Side-chain preferences of an antibody Fv modelled against a YdhG-like protein

The starting design is an antibody Fv that sits across loops, strands and a helix of its target, a YdhG-like domain-containing protein from Pseudoxanthomonas. All structures here are computed, and every statement about binding is a prediction drawn from the modelled interface, not a measurement.

Target sequence: MVARGASAAGSGDDVAAFMANCTHPLLAVIEALRVQLKALDPTVGEAIKWNAPSFHTREHFATLHLRDPSVVQLILHRGAKARADALHVDDPESLLTWLGPERATLKFVTLAELQARQLALNAVLRQWIAQV

Starting Fv: VH: EVKLHQSGAELVNPGASVKISCKAPGYTFFYNLAEWVKQRPGHGLEWIGEININVGIANYNEKFKDKATFTADTSSNTAYMQLSSLTSDDSAVYYCAKDSFMYWGQGTTVTVSS VL: DIELTQSPSSMYASLGERVTITCKASQDVDKRLNWFQQKPGKSPKTLIYHADKLKDGVPSRFSGSGSGQDYSLIISSLEFEDMGIYYCLQDLEEPLTFGGGTKLELK

Structure prediction before any mutation:
């Protein structure tokens, strides 16, 4: 069986294939997070980037990092190019851990944890998307 | 200990192609990515890219996107890398690794003759 | 791309000595930093993953530490078999990148 690069088929097919074969122990958390991100705004799409589900509008802004089986990690970023405009995010509940001025991460271990922070997370993500 | 088995050394002419295999015995991986790494004398380790063996989705270092093509055979848990349009710069040892680099293959030496 | 700068590029050390090798990342890699050992003519072997976790079967004299941009590999008491080249790797963001290596030689 030979596969060449990414298929010309839609990104949804690749994500579905990834999820069908995903054996991450925290799959329920992954699925819930994907649903929340896709519902965030009508312009949000999903594709496989960096060998994980990644979410985009004009640019990719959030990518799952799933190499650690003990946690579901989401990396927030502003795509591949450095931006000239500064990123400003009001995060009164301190959900974000900052890795740099345009890079932040969130980690979830349980579904209850994700659900409890849903509104605050949406508020942060909407600000992020507006500045991508 | 899990060990990855790579295909044997290759001596090839410039302009040719070569295909290297990487097989893991058994099933041990929760995130089934095969990683490919190049090592030349006097150069360190370079990440070429990776392929998800279960879904066949490849992700390339841009430096190598026109040189390497990844494929996989899910049923045999085997990853392949094809190197095309070979030049002397492609003479190197090529490694595969899996499970976030927890397991490495023994390496495949590719020598491009003149 | 995230650059990894290893220090020193090479060093000599005596048996029993404590050895520290550093890896500095150009950006915060959130402890997604791995250490490998490569002996002459051999493939790399994983020593440390996620900055500070020892791979099963690796001698306990090896340890890792660090966070953010600054990471270290430590050999508490150098043994003859520890000669080789040590590399760091970040796997937080693609492209995955290796440090330039640190060659460790016995006096």
């Amino acid at each position: 069986m030979v596969a060449r690069g990414a298929s010309a088929a839609g990104s949804g097919d690749d994500v579905a294939a990834f999820m069908a074969n995903c054996t991450h122990p925290l799959l329920a958390v992954i699925e819930a997070l994907r649903v929340q991100l896709k519902a965030l705004d009508p312009t949000v799409g999903e594709a496989i980037k960096w060998n994980a589900p990644s979410f985009h509008t004009r640019e990719h802004f959030a990518t799952l990092h799933l190499r650690d089986p003990s946690v579901v990690q989401l990396i927030l970023h502003r795509g591949a190019k450095a931006r000239a405009d500064a990123l400003h995010v009001d995060d009164p509940e301190s959900l974000l851990t900052w890795l740099g001025p345009e890079r932040a991460t969130l980690k979830f271990v349980t579904l209850a944890e994700l659900q409890a922070r849903q509104l605050a997370l949406n508020a942060v993500l909407r600000q992020w998307i507006a500045q991508v | 200990e899990v060990k990855l088995h790579q295909s044997g050394a290759e001596l090839v002419n410039p302009g040719a192609s070569v295909k290297i295999s990487c097989k893991a015995p058994g099933y041990t991986f929760f995130y089934n990515l095969a990683e490919w790494v190049k090592q030349r004398p006097g150069h360190g380790l370079e990440w070429i890219g990776e392929i998800n063996i279960n879904v066949g989705i490849a992700n390339y270092n841009e430096k190598f996107k026109d040189k390497a093509t990844f494929t996989a055979d899910t049923s045999s848990n085997t990853a392949y890398m094809q190197l095309s349009s070979l030049t002397s710069d492609d003479s190197a040892v090529y490694y595969c690794a899996k499970d976030s680099f927890m397991y490495w293959g023994q390496g495949t030496t590719v020598t491009v003759s003149s | 791309d995230i650059e990894l700068t290893q220090s020193p590029s090479s060093m000599y050390a005596s048996l029993g000595e404590r050895v520290t090798i550093t890896c500095k990342a150009s950006q915060d890699v959130d402890k997604r930093l791995n250490w490998f050992q490569q002996k002459p003519g051999k493939s790399p072997k994983t020593l440390i993953y996620h900055a500070d976790k020892l791979k099963d079967g690796v001698p306990s004299r090896f340890s890792g530490s660090g966070s953010g941009q600054d990471y270290s590999l430590i050999i508490s008491s150098l043994e003859f078999e520890d000669m080789g080249i040590y590399y760091c790797l970040q796997d937080l963001e693609e492209p995955l990148t290796f440090g330039g290596g640190t060659k460790l030689e016995l006096k």

Numbering is sequential along each chain. Antibody residues are marked VH or VL, and unmarked residues belong to the target. VH CDR1 lies against the target loops bearing His24, Asn51 and Pro69, while VH CDR2 reaches the helix at Asp14, Ala17 and Asn21. VH Glu35 and VH Glu50 form salt bridges with Arg67. The VL loops cover strand residues, including His65, Gln73, Leu99, Arg103 and Lys107. Each design is made from, and compared with, the best one so far, called the template.

With tyrosine in place of VH Phe30, in CDR1, predicted binding is stronger. The phenylalanine packs against His24 and Pro69 and hydrogen bonds to Thr23 through its backbone. Tyrosine keeps that packing, exchanges the Thr23 bond for side-by-side contact, and hydrogen bonds to the backbone of Leu66. Its hydroxyl probably anchors a ring that already suits the space between these loops. This design becomes the template.

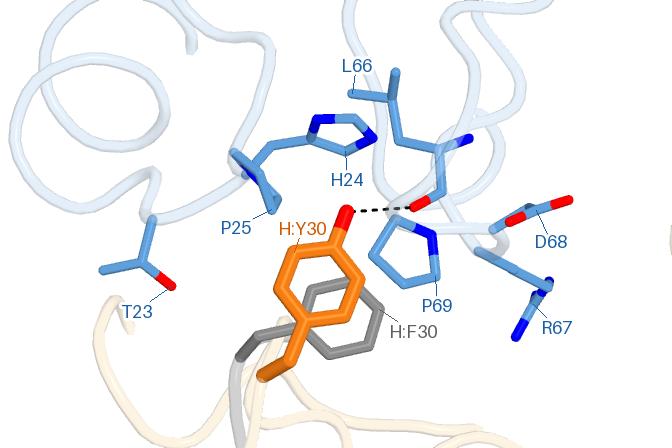
Tyrosine in place of VH Phe30 near Thr23, His24, Leu66 and Pro69, with the old side chain gray, the new one orange and target residues blue. These views use one predicted model apiece and draw its polar contacts as dashes; the discussion ignores those that don't recur across predictions.

Proline in place of VL Asp30, in CDR1, is predicted to destabilize the complex severely. The aspartate hydrogen bonds to Gln73, rests against Leu99 and forms a salt bridge with Lys107. Proline has neither the charge nor the polar side chain for this role. The variant cannot be placed confidently on the target, so its contacts are unknown, and the template is unchanged.

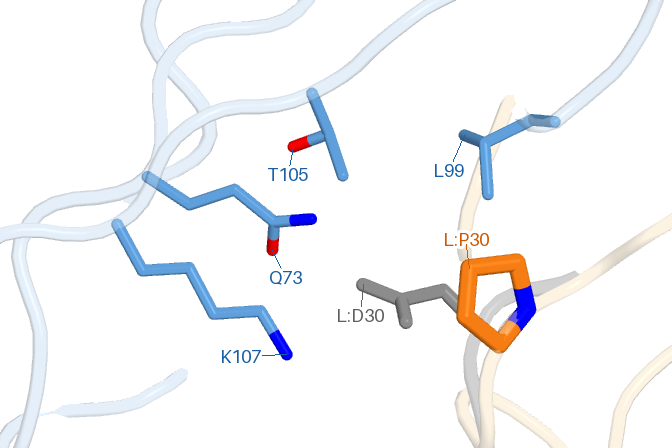
Proline in place of VL Asp30, laid onto the template's pose near Gln73, Leu99 and Lys107.

Isoleucine in place of VH Tyr30 greatly reduces predicted binding. It retains contact with Pro69 but loses Thr23, His24 and the hydrogen bond to Leu66. Neighbouring VH Tyr31 picks up Pro69 and the Leu66 backbone while giving up Phe18 and its bond to Asn51. A short, branched side chain apparently cannot span the two loops as a ring does. The tyrosine stays.

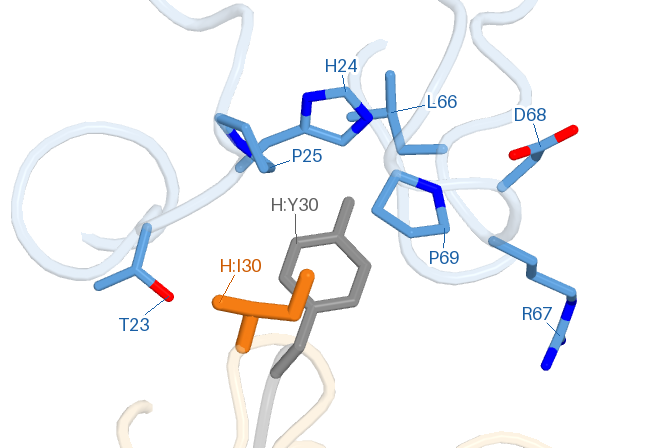
Isoleucine in place of VH Tyr30 near Thr23, His24, Leu66 and Pro69.

The next design puts histidine in place of VH Asn59, in CDR2, and valine in place of VH Ser100, in CDR3, and predicted affinity decreases sharply. The asparagine only grazes Trp50 and Asn51, whereas histidine packs against Lys49 and Trp50 and hydrogen bonds to the backbone of Trp50 and Asn51. Valine turns the serine's marginal contact with Arg67 into packing. These added contacts do not explain the loss, which cannot be assigned to either substitution. Neither is kept.

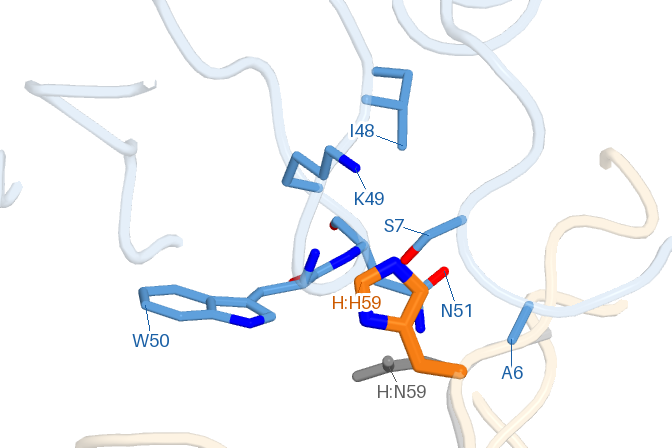
Histidine in place of VH Asn59 near Lys49, Trp50 and Asn51.

Tryptophan in place of VH Tyr31, together with leucine in place of VH Ala58, is expected to hurt binding badly. The CDR1 tyrosine nestles among Phe18, Leu66 and Arg67 and hydrogen bonds to the Asn51 backbone, while the CDR2 alanine is only just within reach of Asn51. No reliable pose emerges for the variant. The larger indole may fit poorly where the tyrosine sits, but the leucine could also be responsible. The template stands.

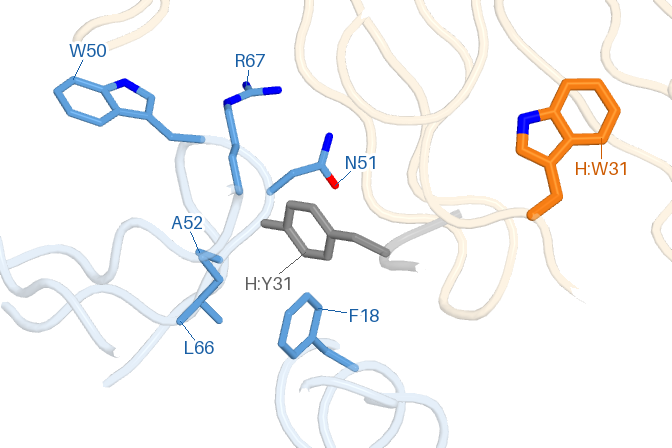
Tryptophan in place of VH Tyr31, laid onto the template's pose near Phe18, Asn51, Leu66 and Arg67.

Predicted binding is essentially unchanged by tryptophan in place of VL Asp91, in CDR3. Both residues contact Arg67 and hydrogen bond to His65 through their backbone, an interaction that needs no particular side chain. Tryptophan adds packing against His65 and Asp68, and VL Leu92 gains a backbone bond to His65. However, VL Arg32 loses its packing on His65, and VL His50 trades packing on Asp68 for a hydrogen bond. The gains and losses seem to cancel, and the aspartate is retained.

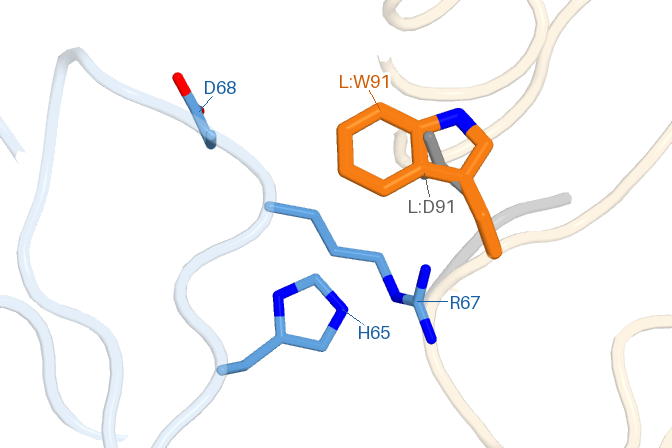
Tryptophan in place of VL Asp91 near His65, Arg67 and Asp68.

When aspartate in place of VH Asn54 is combined with tyrosine in place of VL Arg32, predicted affinity increases. In VH CDR2, aspartate rests against Asn21 just as asparagine does. In VL CDR1, the arginine's salt bridge with Asp68 gives way to a ring that packs against His65, Asp68 and Gln73 and hydrogen bonds to Gln73. VL Leu92 gains a backbone bond to His65, and VL His50 loses contact with Asp68. A neutral ring may suit this polar patch, which lies near the positive Lys107, although the effects of the two substitutions cannot be separated. Both enter the template.

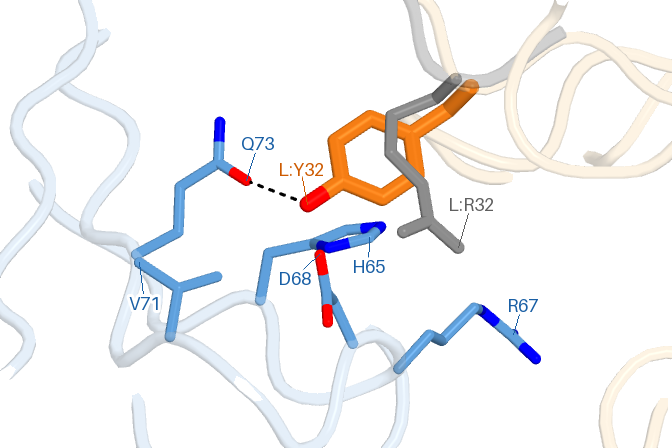
Tyrosine in place of VL Arg32 near His65, Asp68 and Gln73.

Tyrosine in place of VH Val55 and phenylalanine in place of VL Leu96 together give weaker predicted binding. The CDR2 valine fits against Ala17, Phe18 and Asn21 on the helix, but tyrosine keeps only Phe18. In VL CDR3, phenylalanine packs against Arg67, which leucine hardly reaches, while VL Asp91 loses that contact. VH Tyr30 also gains a backbone bond to Thr23. A poorer fit to the helix is a plausible cause, though either substitution may contribute, and both are dropped.

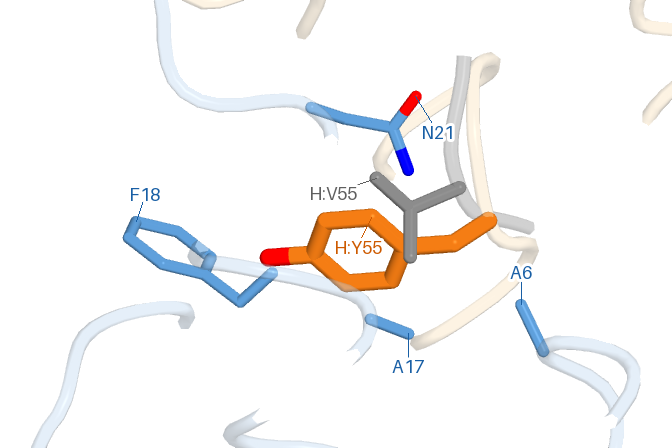
Tyrosine in place of VH Val55 near Ala17, Phe18 and Asn21.

With tyrosine in place of VL Asp30, predicted binding is far weaker, and the position of the Fv becomes uncertain. Tyrosine can hydrogen bond, but it cannot reproduce the salt bridge to Lys107. Since proline also lacks the charge, loss of the carboxylate is a likely common cause. The aspartate remains.

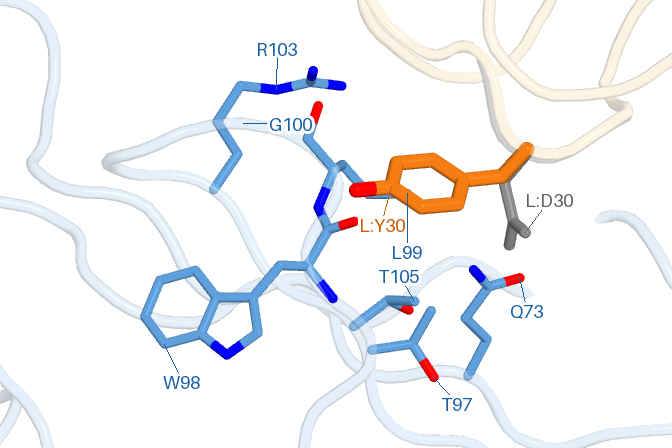
Tyrosine in place of VL Asp30, laid onto the template's pose near Gln73, Leu99 and Arg103.

A large fall in predicted affinity follows from tyrosine in place of VH Asp54. Contact with Asn21 persists, but the surrounding interface shifts. VH Phe29 and VH Tyr30 gain backbone bonds to Thr23, and VH Asn32 bonds to the Asn21 backbone. Meanwhile VH Tyr30 loses its bond to Leu66, VH Tyr31 leaves Phe18, and VL Glu94 loses a salt bridge to Arg67. The ring may be too bulky for a site that accommodates asparagine or aspartate. It is not carried forward.

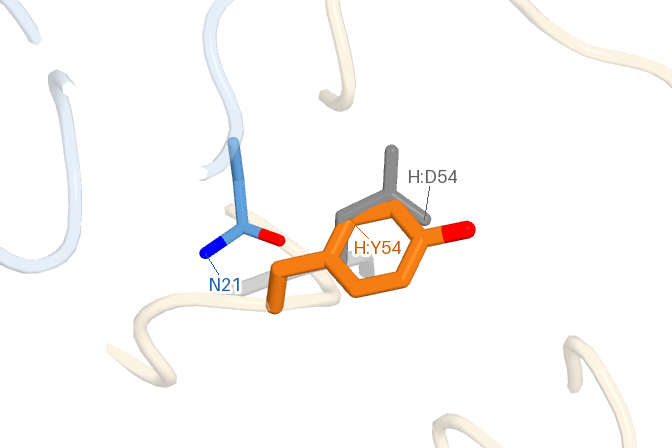
Tyrosine in place of VH Asp54 beside Asn21.

Aspartate in place of VH Tyr30 is predicted to destabilize the complex markedly. In this template the tyrosine packs against Thr23, His24, Pro25 and Pro69 and hydrogen bonds to the backbone of Leu66 and Arg67. Aspartate merely brushes Thr23, and the contacts of VH Tyr31 with Arg67 and VH Asp54 with Asn21 also disappear. Taken with isoleucine, this suggests that neither a nonpolar nor a charged side chain can replace the ring's reach and flat surface. The template keeps its tyrosine.

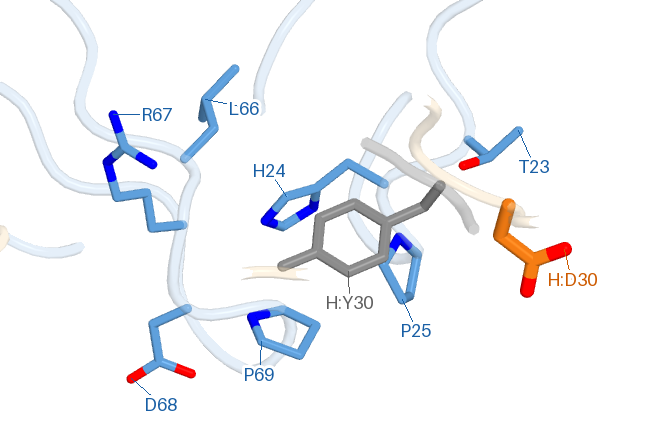
Aspartate in place of VH Tyr30 near Thr23, His24, Pro25, Leu66, Arg67 and Pro69.

Threonine in place of VL Asp30 leaves predicted binding much reduced, with no dependable pose. Threonine is small and polar, so excess bulk is an unlikely explanation. Like proline and tyrosine, it offers Lys107 no negative charge, which strengthens the inference that the salt bridge matters. Aspartate is kept.

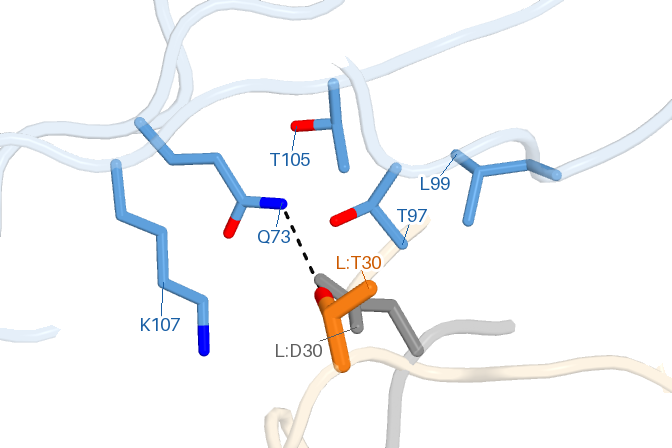
Threonine in place of VL Asp30, laid onto the template's pose near Gln73, Leu99 and Lys107.

Glutamine in place of VL Glu94, in CDR3, is expected to help binding. It preserves the packing against Trp50 but gives up the salt bridge with Arg67, so the contacts alone do not account for the gain. One possibility is that Arg67, already paired with VH Glu35 and VH Glu50, offers too little to repay burying another carboxylate. This design is the new template.

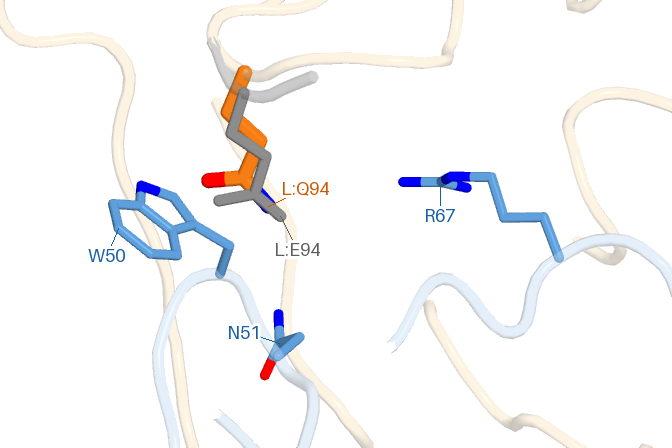
Glutamine in place of VL Glu94 near Trp50, Asn51 and Arg67.

Glycine in place of VH Asp99, with threonine in place of VH Ser100, leaves predicted affinity about the same. Neither aspartate nor glycine makes a lasting contact with the target. Threonine packs against Arg67, which serine scarcely meets, but the pair brings no net benefit and CDR3 is left as it was.

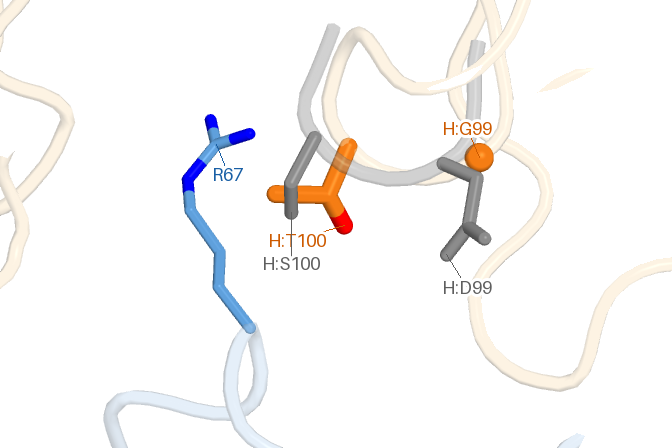
Threonine in place of VH Ser100 and glycine in place of VH Asp99, shown with Arg67.

For tyrosine in place of VH Val55, now with lysine in place of VH Asn59, predicted binding is much weaker. In the template, the valine contacts Ala17 and Asn21, and the asparagine packs against Trp50 and hydrogen bonds to Asn51. The variant's placement is too uncertain to show what replaces these contacts. Both positions have appeared in earlier unfavorable pairs, but neither is tested alone, so the cause is unresolved. Both substitutions are set aside.

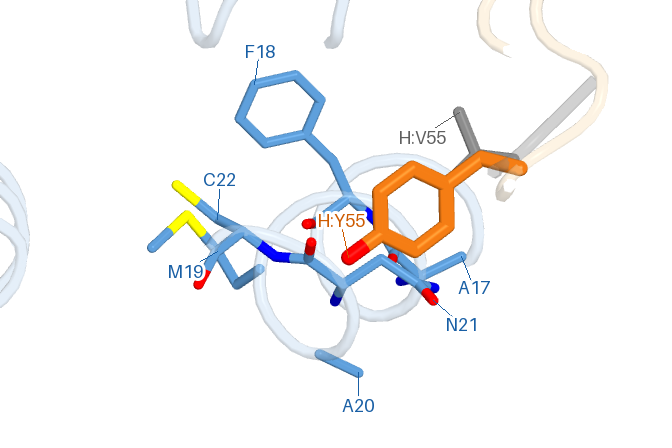
Tyrosine in place of VH Val55, laid onto the template's pose near Ala17, Phe18 and Asn21.

On its own, threonine in place of VH Ser100 makes no appreciable difference to predicted binding. It again packs against Arg67, and VL His50 gains a hydrogen bond to Asp68. The added methyl group appears to be tolerated without being useful, which suggests that the glycine in the earlier pair is also close to neutral. Serine stays in the template.

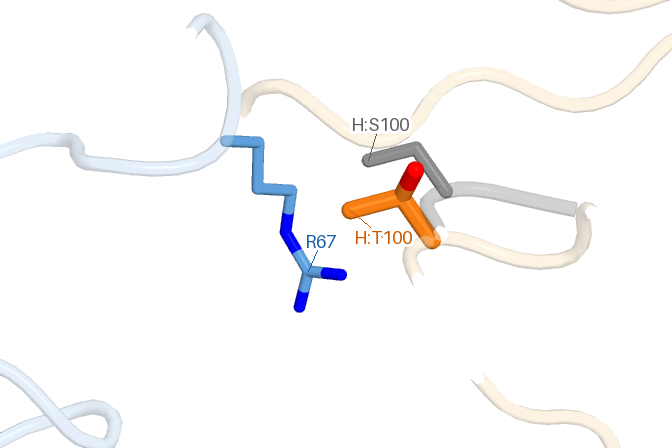
Threonine in place of VH Ser100 beside Arg67.

Tyrosine in place of VL Asp30, this time in the template carrying VL Gln94, reduces predicted binding drastically. Once more the model settles on no convincing pose. The gain made in VL CDR3 apparently cannot compensate for removing the aspartate that engages Gln73, Leu99 and Lys107, and the template is retained.

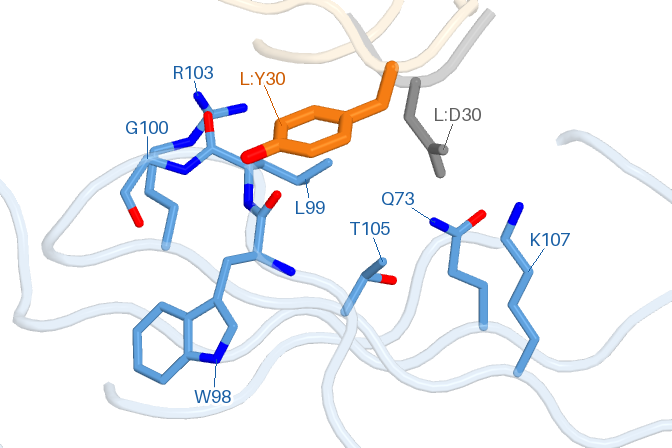
Tyrosine in place of VL Asp30, laid onto the template's pose near Gln73, Leu99, Arg103 and Lys107.

The best design overall carries VH Tyr30, VH Asp54, VL Tyr32 and VL Gln94. Its interface is modelled with confidence, and its predicted binding is far stronger than that of the starting Fv.

Final Fv: VH: EVKLHQSGAELVNPGASVKISCKAPGYTFYYNLAEWVKQRPGHGLEWIGEINIDVGIANYNEKFKDKATFTADTSSNTAYMQLSSLTSDDSAVYYCAKDSFMYWGQGTTVTVSS VL: DIELTQSPSSMYASLGERVTITCKASQDVDKYLNWFQQKPGKSPKTLIYHADKLKDGVPSRFSGSGSGQDYSLIISSLEFEDMGIYYCLQDLEQPLTFGGGTKLELK

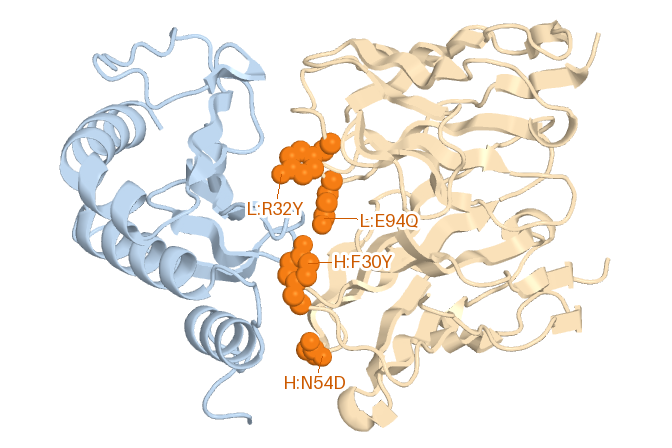
The whole final complex, with the target pale blue, the Fv pale orange and the side chains that differ from the start shown as orange spheres.

Against this target, the predictions most clearly favor an aromatic ring at VH position 30, preferably tyrosine, to span the His24 and Pro69 loops and bond to their adjoining backbone, and aspartate at VL position 30, facing Gln73 and Lys107. They also favor neutral glutamine over glutamate at VL position 94, beside Trp50. Tyrosine at VL position 32, against His65, Asp68 and Gln73, is favored jointly with aspartate at VH position 54. Paired substitutions give more tentative support for keeping VH Tyr31, a compact VH Val55 against the helix and VH Asn59 beside Asn51. The salt bridges from VH Glu35 and VH Glu50 to Arg67, and from VL Glu93 to Arg103, are present in both the starting and final models but are untested.

The predictions argue against short side chains at VH position 30, loss of the negative charge at VL position 30, and a bulky ring at VH position 54 or, less certainly, 55. Extra packing against Arg67 from VH position 100, or against His65 and Asp68 from VL position 91, brings no predicted gain.